Tuning a nanobody against a PqqD family chaperone

The target is a PqqD family chaperone of lasso peptide biosynthesis from Amycolatopsis, and the sequence used may be one domain of the protein.

Target sequence: MSFVFRKHVSLAETEFGAVLLDQRSGRYWEMNPTAALIVRALEAGETPERTAEIVAGKFAVDRDRSLADVSNIIGKIAAAGLLS

Its site combines strand residues R27 to M31, loop residues including F16 and N32, and helical residues including T34, D69, I73, K76 and I77. The binder is a 123-residue nanobody that reaches this surface with all three CDR loops.

Starting design: QVQLQESGGGLVQAGGSLRLSCAASERTSSIYRMGWFRQAPGREREFLAQIRWSGGTTYYAESVKDRTTISRDNAKNTVYLEMNNLNADDTGIYFCAADSFISFSSPEEFDYWGQGTQVTVSS

Here is the predicted structure of the unmutated complex.
């Protein structure tokens, strides 16, 4: 699965994470630092598996748990209709 | 899946204070925010306060902000609610709520909810 946001979706950094904004609806989602890291890595073209390795190293969480977190976050963003 | 366990409810005298706690069964790195709501019989659930886990920024409902404090203990993944000068209108079920990783920024759109703890204010 390719992780690509729709044209009207923007990602903006915040002091403690990031925000995804759907510019057509005006709806937005706020992300903590872990989620922001995951989304930035996926947007940069990293695989879910490589993203999980990055998260595991940064937040001292085992790889399998990090992969579950990555998969969950992808699912939430997809369910919100934000991906192409 | 975040599980939330509230404690500290019960009978409180009018003019007194409550202090509730809620522990989250999740890693600190997974938590985005935690908050408190309440619901009186026959009424809609009412937002009281929330705290953003990163940075500790707090936000309060205007109706209670003068007498309410939300706080957290990161080491225990626990959020607290203190409310002073209670009256009968404060009687209800108090709910802990949380979002992990990603949340819609509306106060009423939390993903995970505790079962609630009863607070009853008597004279």
């Amino acid at each position: 699965m390719s992780f690509v946001f729709r044209k009207h979706v923007s990602l903006a950094e915040t002091e403690f994470g990031a925000v995804l904004l759907d510019q057509r609806s005006g709806r937005y989602w706020e992300m903590n630092p872990t989620a922001a890291l995951i989304v930035r890595a996926l947007e940069a073209g990293e695989t879910p598996e490589r993203t999980a390795e990055i998260v595991a190293g940064k937040f001292a969480v085992d790889r399998d748990r990090s992969l579950a977190d990555v998969s969950n976050i992808i699912g939430k963003i997809a369910a919100a209709g934000l991906l192409s | 899946q975040v599980q939330l366990q509230e404690s500290g409810g019960g009978l409180v005298q009018a003019g007194g204070s409550l202090r509730l706690s809620c522990a989250a069964s999740e890693r600190t790195s997974s938590i985005y925010r935690m908050g408190w709501f309440r619901q009186a019989p026959g009424r809609e659930r009412e937002f009281l306060a929330q705290i953003r886990w990163s940075g500790g920024t707090t936000y309060y409902a205007e109706s209670v902000k003068d007498r309410t404090t939300i706080s957290r203990d990161n080491a225990k993944n626990t959020v607290y609610l203190e409310m002073n000068n209670l009256n009968a209108d404060d009687t209800g079920i108090y709910f802990c709520a949380a979002d992990s990783f990603i949340s819609f920024s509306s106060p009423e759109e939390f993903d995970y909810w505790g079962q609630g703890t009863q607070v009853t204010v008597s004279s």

Numbering runs sequentially along each chain rather than following an antibody scheme. All structures and changes in binding here are predictions, not measurements. Each mutant is made from and compared with the baseline, the best design so far, and swaps always refer to the binder.

The first mutant, S105R in CDR3, ranks lower than the starting design. The serine hydrogen-bonds to target Y28 and lies against target E30. Arginine might seem a good partner for that glutamate, but the complex cannot be modelled reliably, so the cause stays unclear.

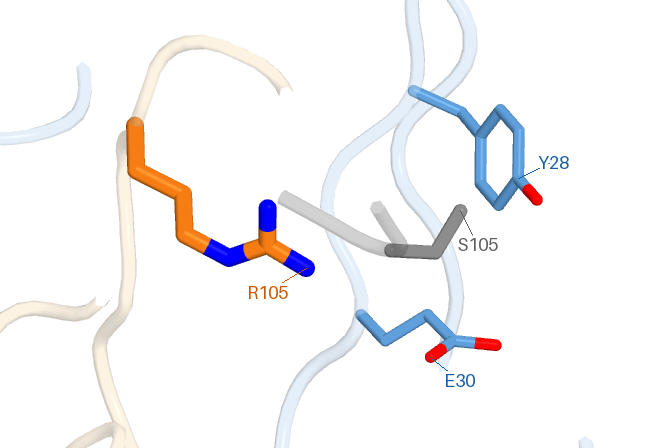
S105R overlaid on the earlier pose near target Y28 and E30, with the old side chain gray, the new one orange and target residues blue. These views use one predicted model apiece and draw its polar contacts as dashes; a bond that most other predictions lack is treated as absent in the text.

R52Q in CDR2 leaves predicted binding about the same. The arginine has no consistent target contact in this model, and glutamine only grazes target E30, so little is lost or gained. The baseline stays.

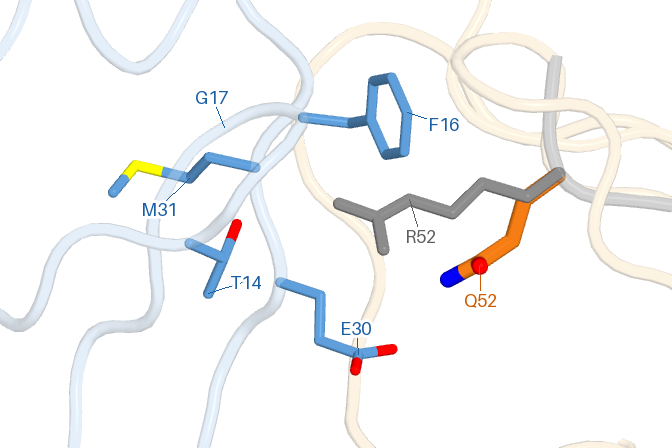
R52Q with target F16, E30 and M31.

Y32T in CDR1 is predicted to strengthen binding and becomes the baseline. The tyrosine hydrogen-bonds to target E30 and rests against target M31 and N32, whereas threonine keeps only the N32 contact. Binder R27 and S29 also lose contacts. These losses do not explain the gain, though a smaller side chain may let the loops settle more easily.

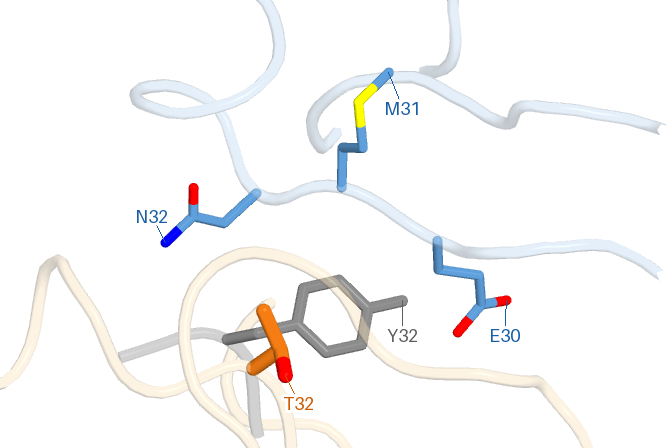
Y32T with target E30, M31 and N32.

F104R in CDR3 ranks higher and is carried forward. Phenylalanine lies across target R27, Y28 and W29, while arginine just brushes the last two. Binder T32 loses its contact with target N32, but the backbones of binder S29 and I31 gain hydrogen bonds to target T34 and N32. The benefit may therefore come indirectly, through better seating of CDR1.

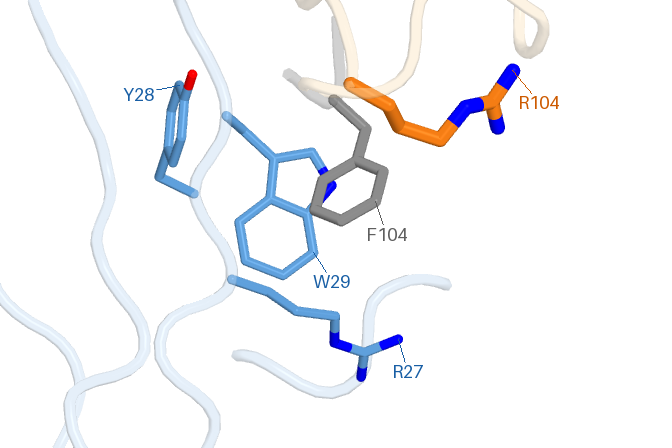
F104R with target R27, Y28 and W29.

For S105L, the predicted effect is negative. Leucine keeps the serine's contact with target Y28 and adds one with target E30, but binder I31 loses its hydrogen bond to target N32, and binder R52 leaves target F16. Those losses may outweigh the contacts gained.

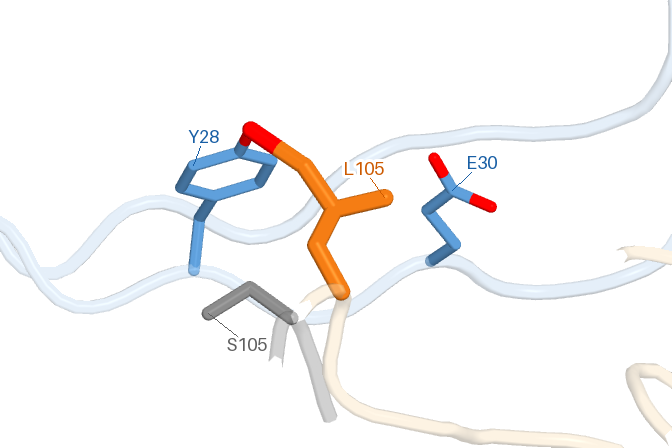
S105L with target Y28 and E30.

I102N in CDR3 is predicted to bind far more weakly. The isoleucine sits against target W29, M31 and I77, a hydrophobic patch, and with asparagine no dependable binding mode emerges. A polar amide probably pays to shed water here without finding hydrogen-bond partners in return.

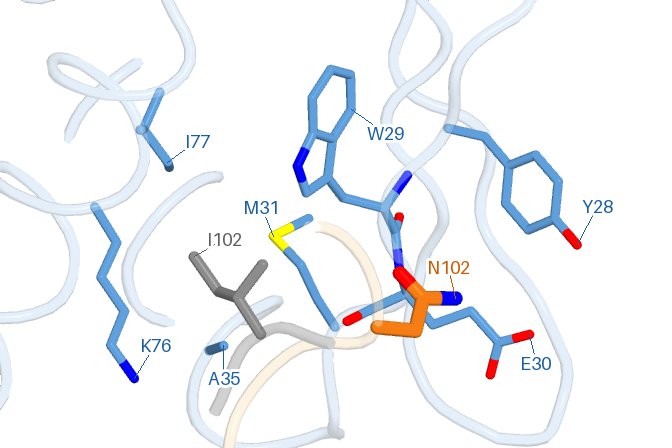
I102N overlaid on the earlier pose near target W29, M31 and I77.

I31T in CDR1 ranks lower. The isoleucine's backbone hydrogen-bonds to target N32, which threonine scarcely reaches, and binder R52 again leaves target F16. A side chain can matter even when the bond comes from the backbone, perhaps by shaping the loop.

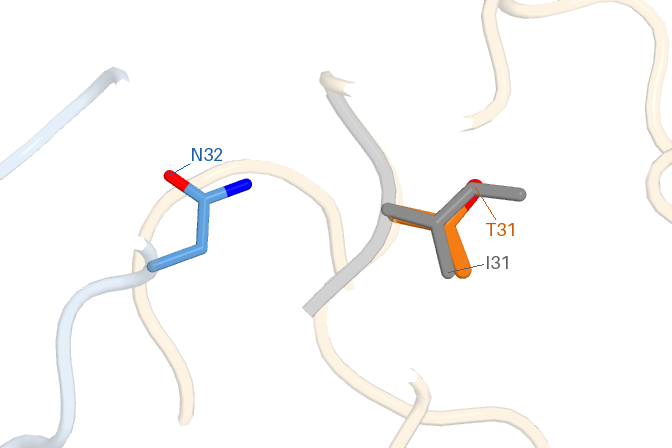
I31T with target N32.

The triple mutant S30D/R52T/Y112F is predicted to weaken binding greatly. Binder S30, I31 and S29 all lose their backbone hydrogen bonds to the target. Binder R52, which by now forms a salt bridge with target E30 and touches target F16, gives way to a threonine that hardly meets E30. Position 112 loses only a faint contact with target K76. The lost polar bonds are a plausible cause, but no single swap can be blamed.

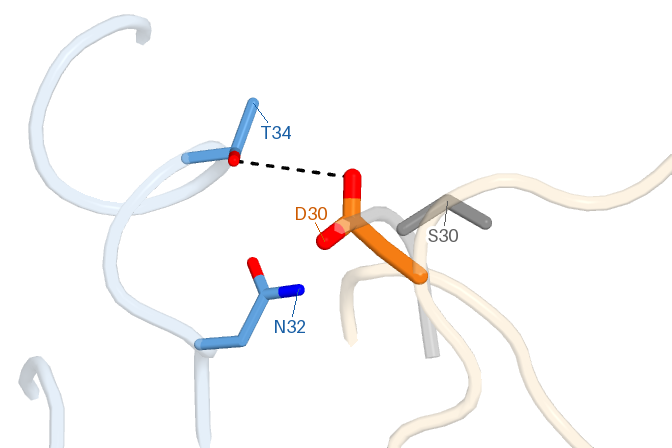
S30D with target N32 and T34.

T32H/F101H/S103Y ranks far lower. In the baseline, binder F101 and S103 pair their backbones with target N32 and E30, and the F101 ring lies against target T34, A35, D69 and I73. Binder T32 makes only light contact. The mutant's placement is uncertain: a more polar ring at 101 or added bulk at 32 or 103 could each contribute.

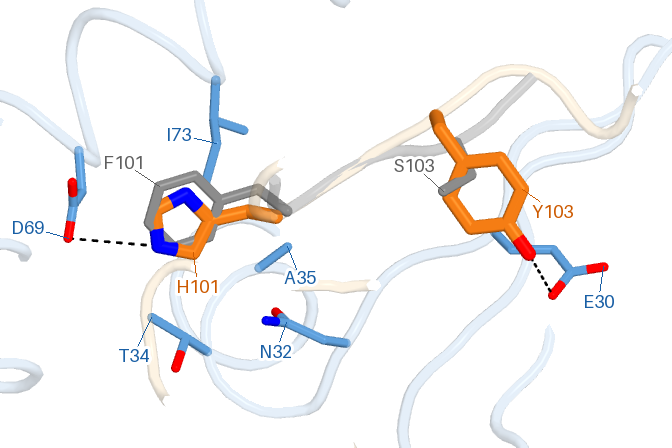
F101H and S103Y with target E30, N32, T34 and I73.

With S103K/S105L/Y112R, the predicted effect is strongly negative. The original residues pair with the backbone of target E30, touch target Y28 and graze target K76, respectively. The mutant yields no trustworthy complex. S105L is already unfavorable alone, and the share of the new positive charges cannot be separated.

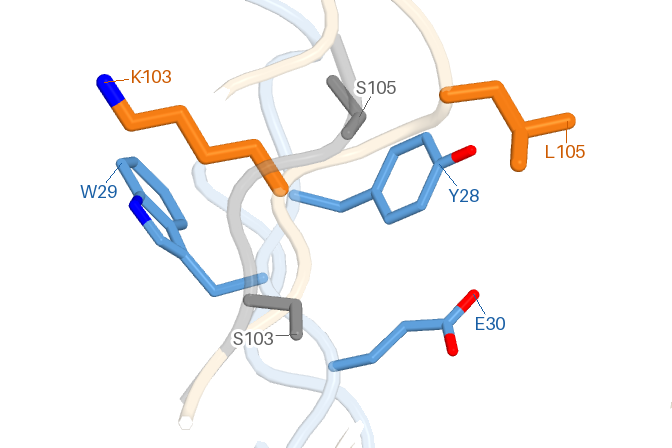
S103K and S105L overlaid on the earlier pose near target Y28, W29 and E30.

S100Y in CDR3 is predicted to bind more tightly, making it the new baseline. Serine hydrogen-bonds to target K76 through both backbone and side chain, and tyrosine retains just the backbone bond. Elsewhere, binder T32 meets target N32 and binder S54 meets target P33, while binder R52 leaves target F16. The ring has no clear target contact of its own, so the gain may reflect a shift in the loops.

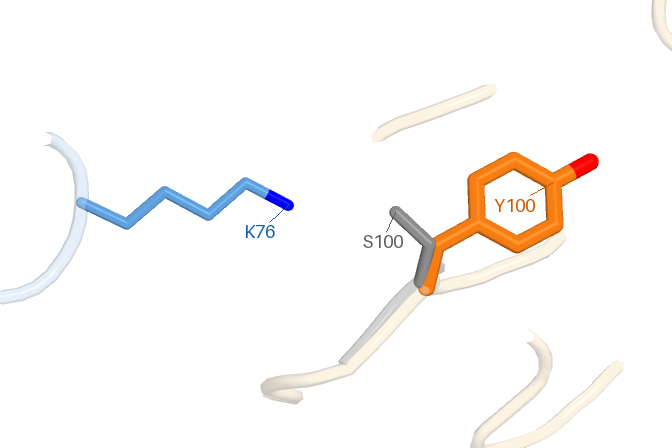
S100Y with target K76.

S54A in CDR2 ranks about level with the baseline and is not kept. Alanine rests against target F16 and P33 just as serine does, suggesting that the hydroxyl adds little beside these nonpolar rings.

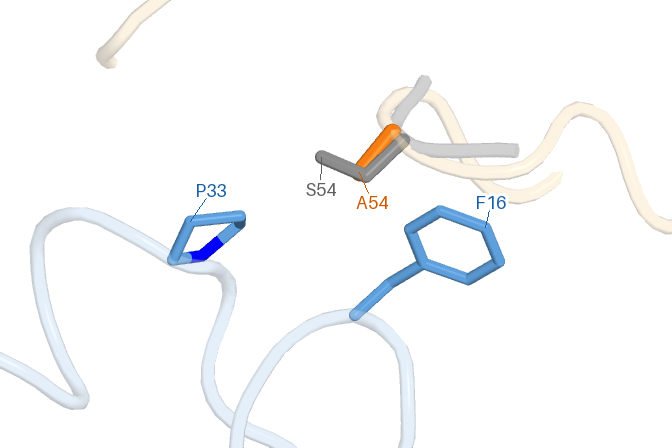
S54A with target F16 and P33.

F101D/I102S/S105L is predicted to bind much more weakly. It replaces the phenylalanine against target T34, D69 and I73, the isoleucine against target W29, M31 and I77, and a serine whose backbone now pairs with target Y28. No reliable arrangement remains. Stripping away hydrophobic surface and putting an acid near target D69 are likely costs, though the swaps are not separated.

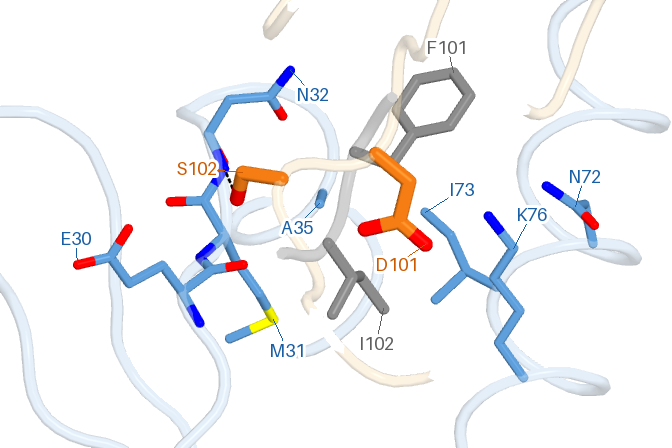
F101D and I102S with target M31, N32, A35 and I73.

S103M has an essentially neutral predicted effect, and the baseline stands. Methionine preserves the backbone pairing with target E30 and adds side-chain contact with it. The pairing appears to matter more than the extra surface.

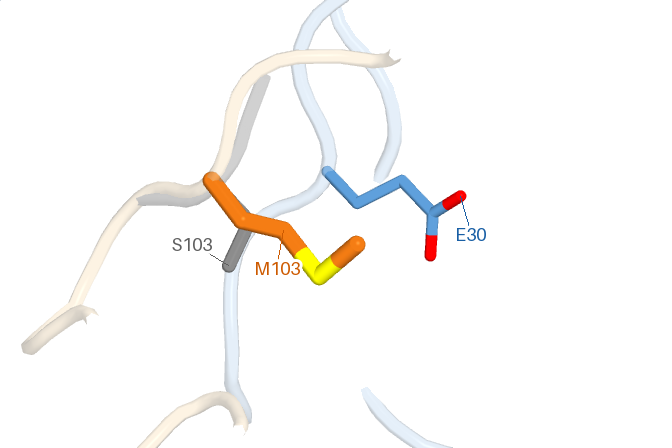
S103M with target E30.

For G55I in CDR2, the predicted effect is negative. Glycine only skims target F16, whereas isoleucine presses against it. That contact does not account for the loss, but glycine allows backbone angles that a branched residue resists, so the loop may be strained.

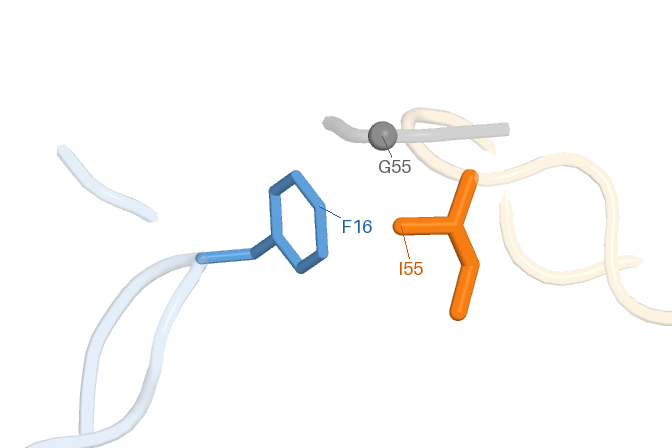
G55I with target F16.

T28S/S54A/S103A ranks higher and takes over as the baseline. Binder position 28 has no lasting target contact before or after, A54 still meets target F16 and P33, and A103 keeps the backbone pairing with target E30. With contacts unchanged, the gain is unexplained. S54A is neutral alone, and neither of the other swaps is tested by itself.

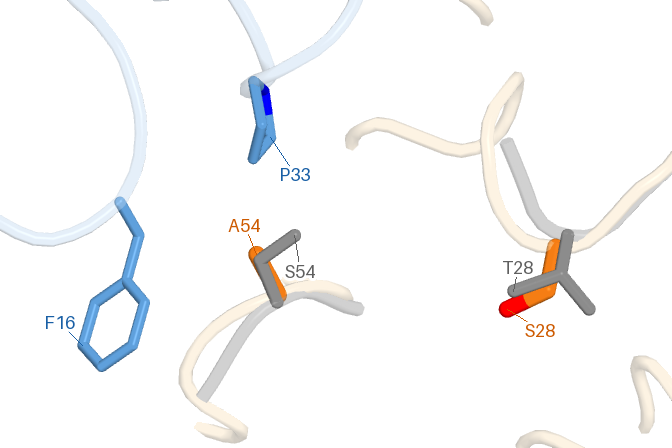
S54A and T28S with target F16 and P33.

T32Y/A103F/S105L is predicted to weaken binding sharply. Small residues that meet target N32, E30 and Y28, respectively, all become larger, and the model no longer places the binder with confidence. Crowding is possible, but the mutant also reverses the favorable Y32T and repeats the unfavorable S105L, so A103F cannot be singled out.

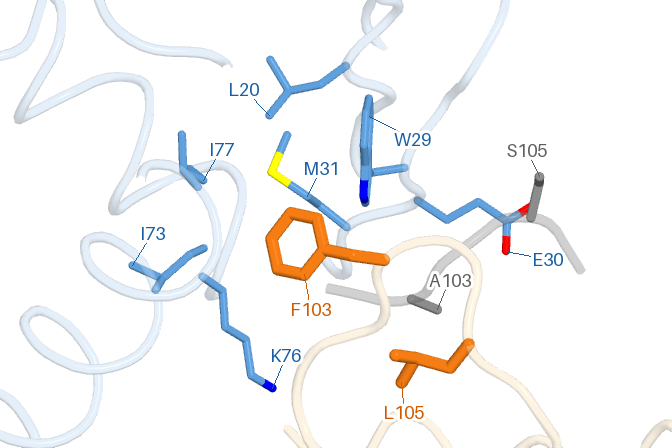
A103F and S105L with target W29, E30 and M31.

S105F ranks about the same as the baseline, so serine stays. Phenylalanine keeps the contact with target Y28 and adds target E30, as leucine does in an earlier background. Size alone therefore cannot explain why leucine and arginine fare worse; a flat ring may simply fit this surface more easily.

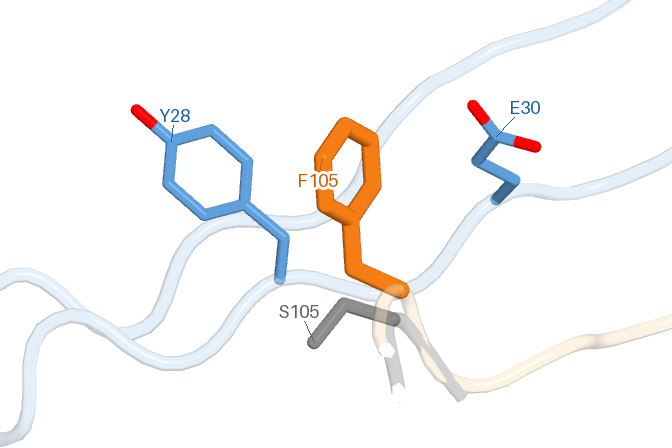
S105F with target Y28 and E30.

I102E ranks far lower. The isoleucine lies against target W29 and I77, and glutamate leaves no credible model of the complex. Burying a charge among hydrophobic residues is costly, and together with I102N the result suggests that this position needs a nonpolar side chain.

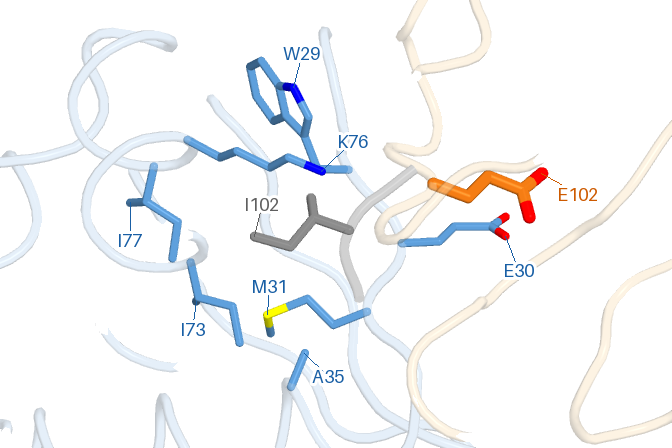
I102E overlaid on the earlier pose near target W29, M31 and I77.

The best design carries T28S/Y32T/S54A/S100Y/S103A/F104R. It ranks far higher than the start, and its interface is modelled with confidence.

Final design: QVQLQESGGGLVQAGGSLRLSCAASERSSSITRMGWFRQAPGREREFLAQIRWAGGTTYYAESVKDRTTISRDNAKNTVYLEMNNLNADDTGIYFCAADYFIARSSPEEFDYWGQGTQVTVSS

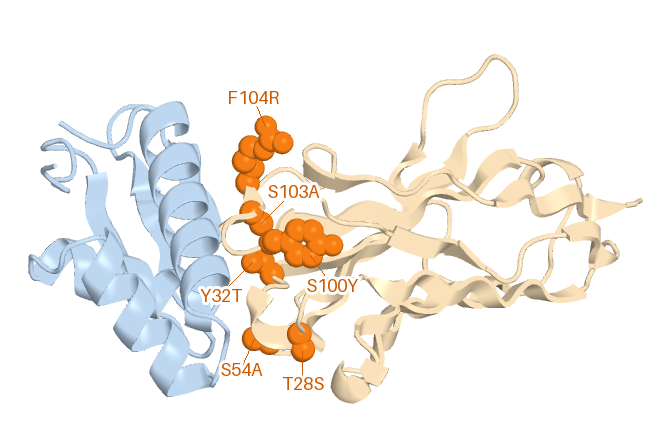
The final complex, with the target pale blue, the binder pale orange and side chains that differ from the start as orange spheres.

The predictions favor a hydrophobic center in CDR3: binder I102 against target W29 and I77, and binder F101 against target T34, A35, D69 and I73. The evidence is firmest for 102, since 101 changes only in combinations. Backbone hydrogen bonds surround this center, from binder 101 and 103 to target N32 and E30, from binder 100 to target K76, and from binder 29 to 31 to target N32 and T34. Salt bridges link binder E26, R27, R52 and D111 to target R65, D69, E30 and K76, respectively, although these are largely untested individually.

Around that center, the predictions prefer threonine over tyrosine at binder position 32, tyrosine at 100, arginine at 104, isoleucine at 31 and glycine at 55. Serine or alanine suits 54, serine, alanine or methionine is accepted at 103, and serine or phenylalanine at 105. They disfavor polar or charged residues at 102, leucine or arginine at 105, and changes that cost CDR1 its backbone bonds to target N32. Extra side-chain contact at the rim does not by itself improve predicted binding.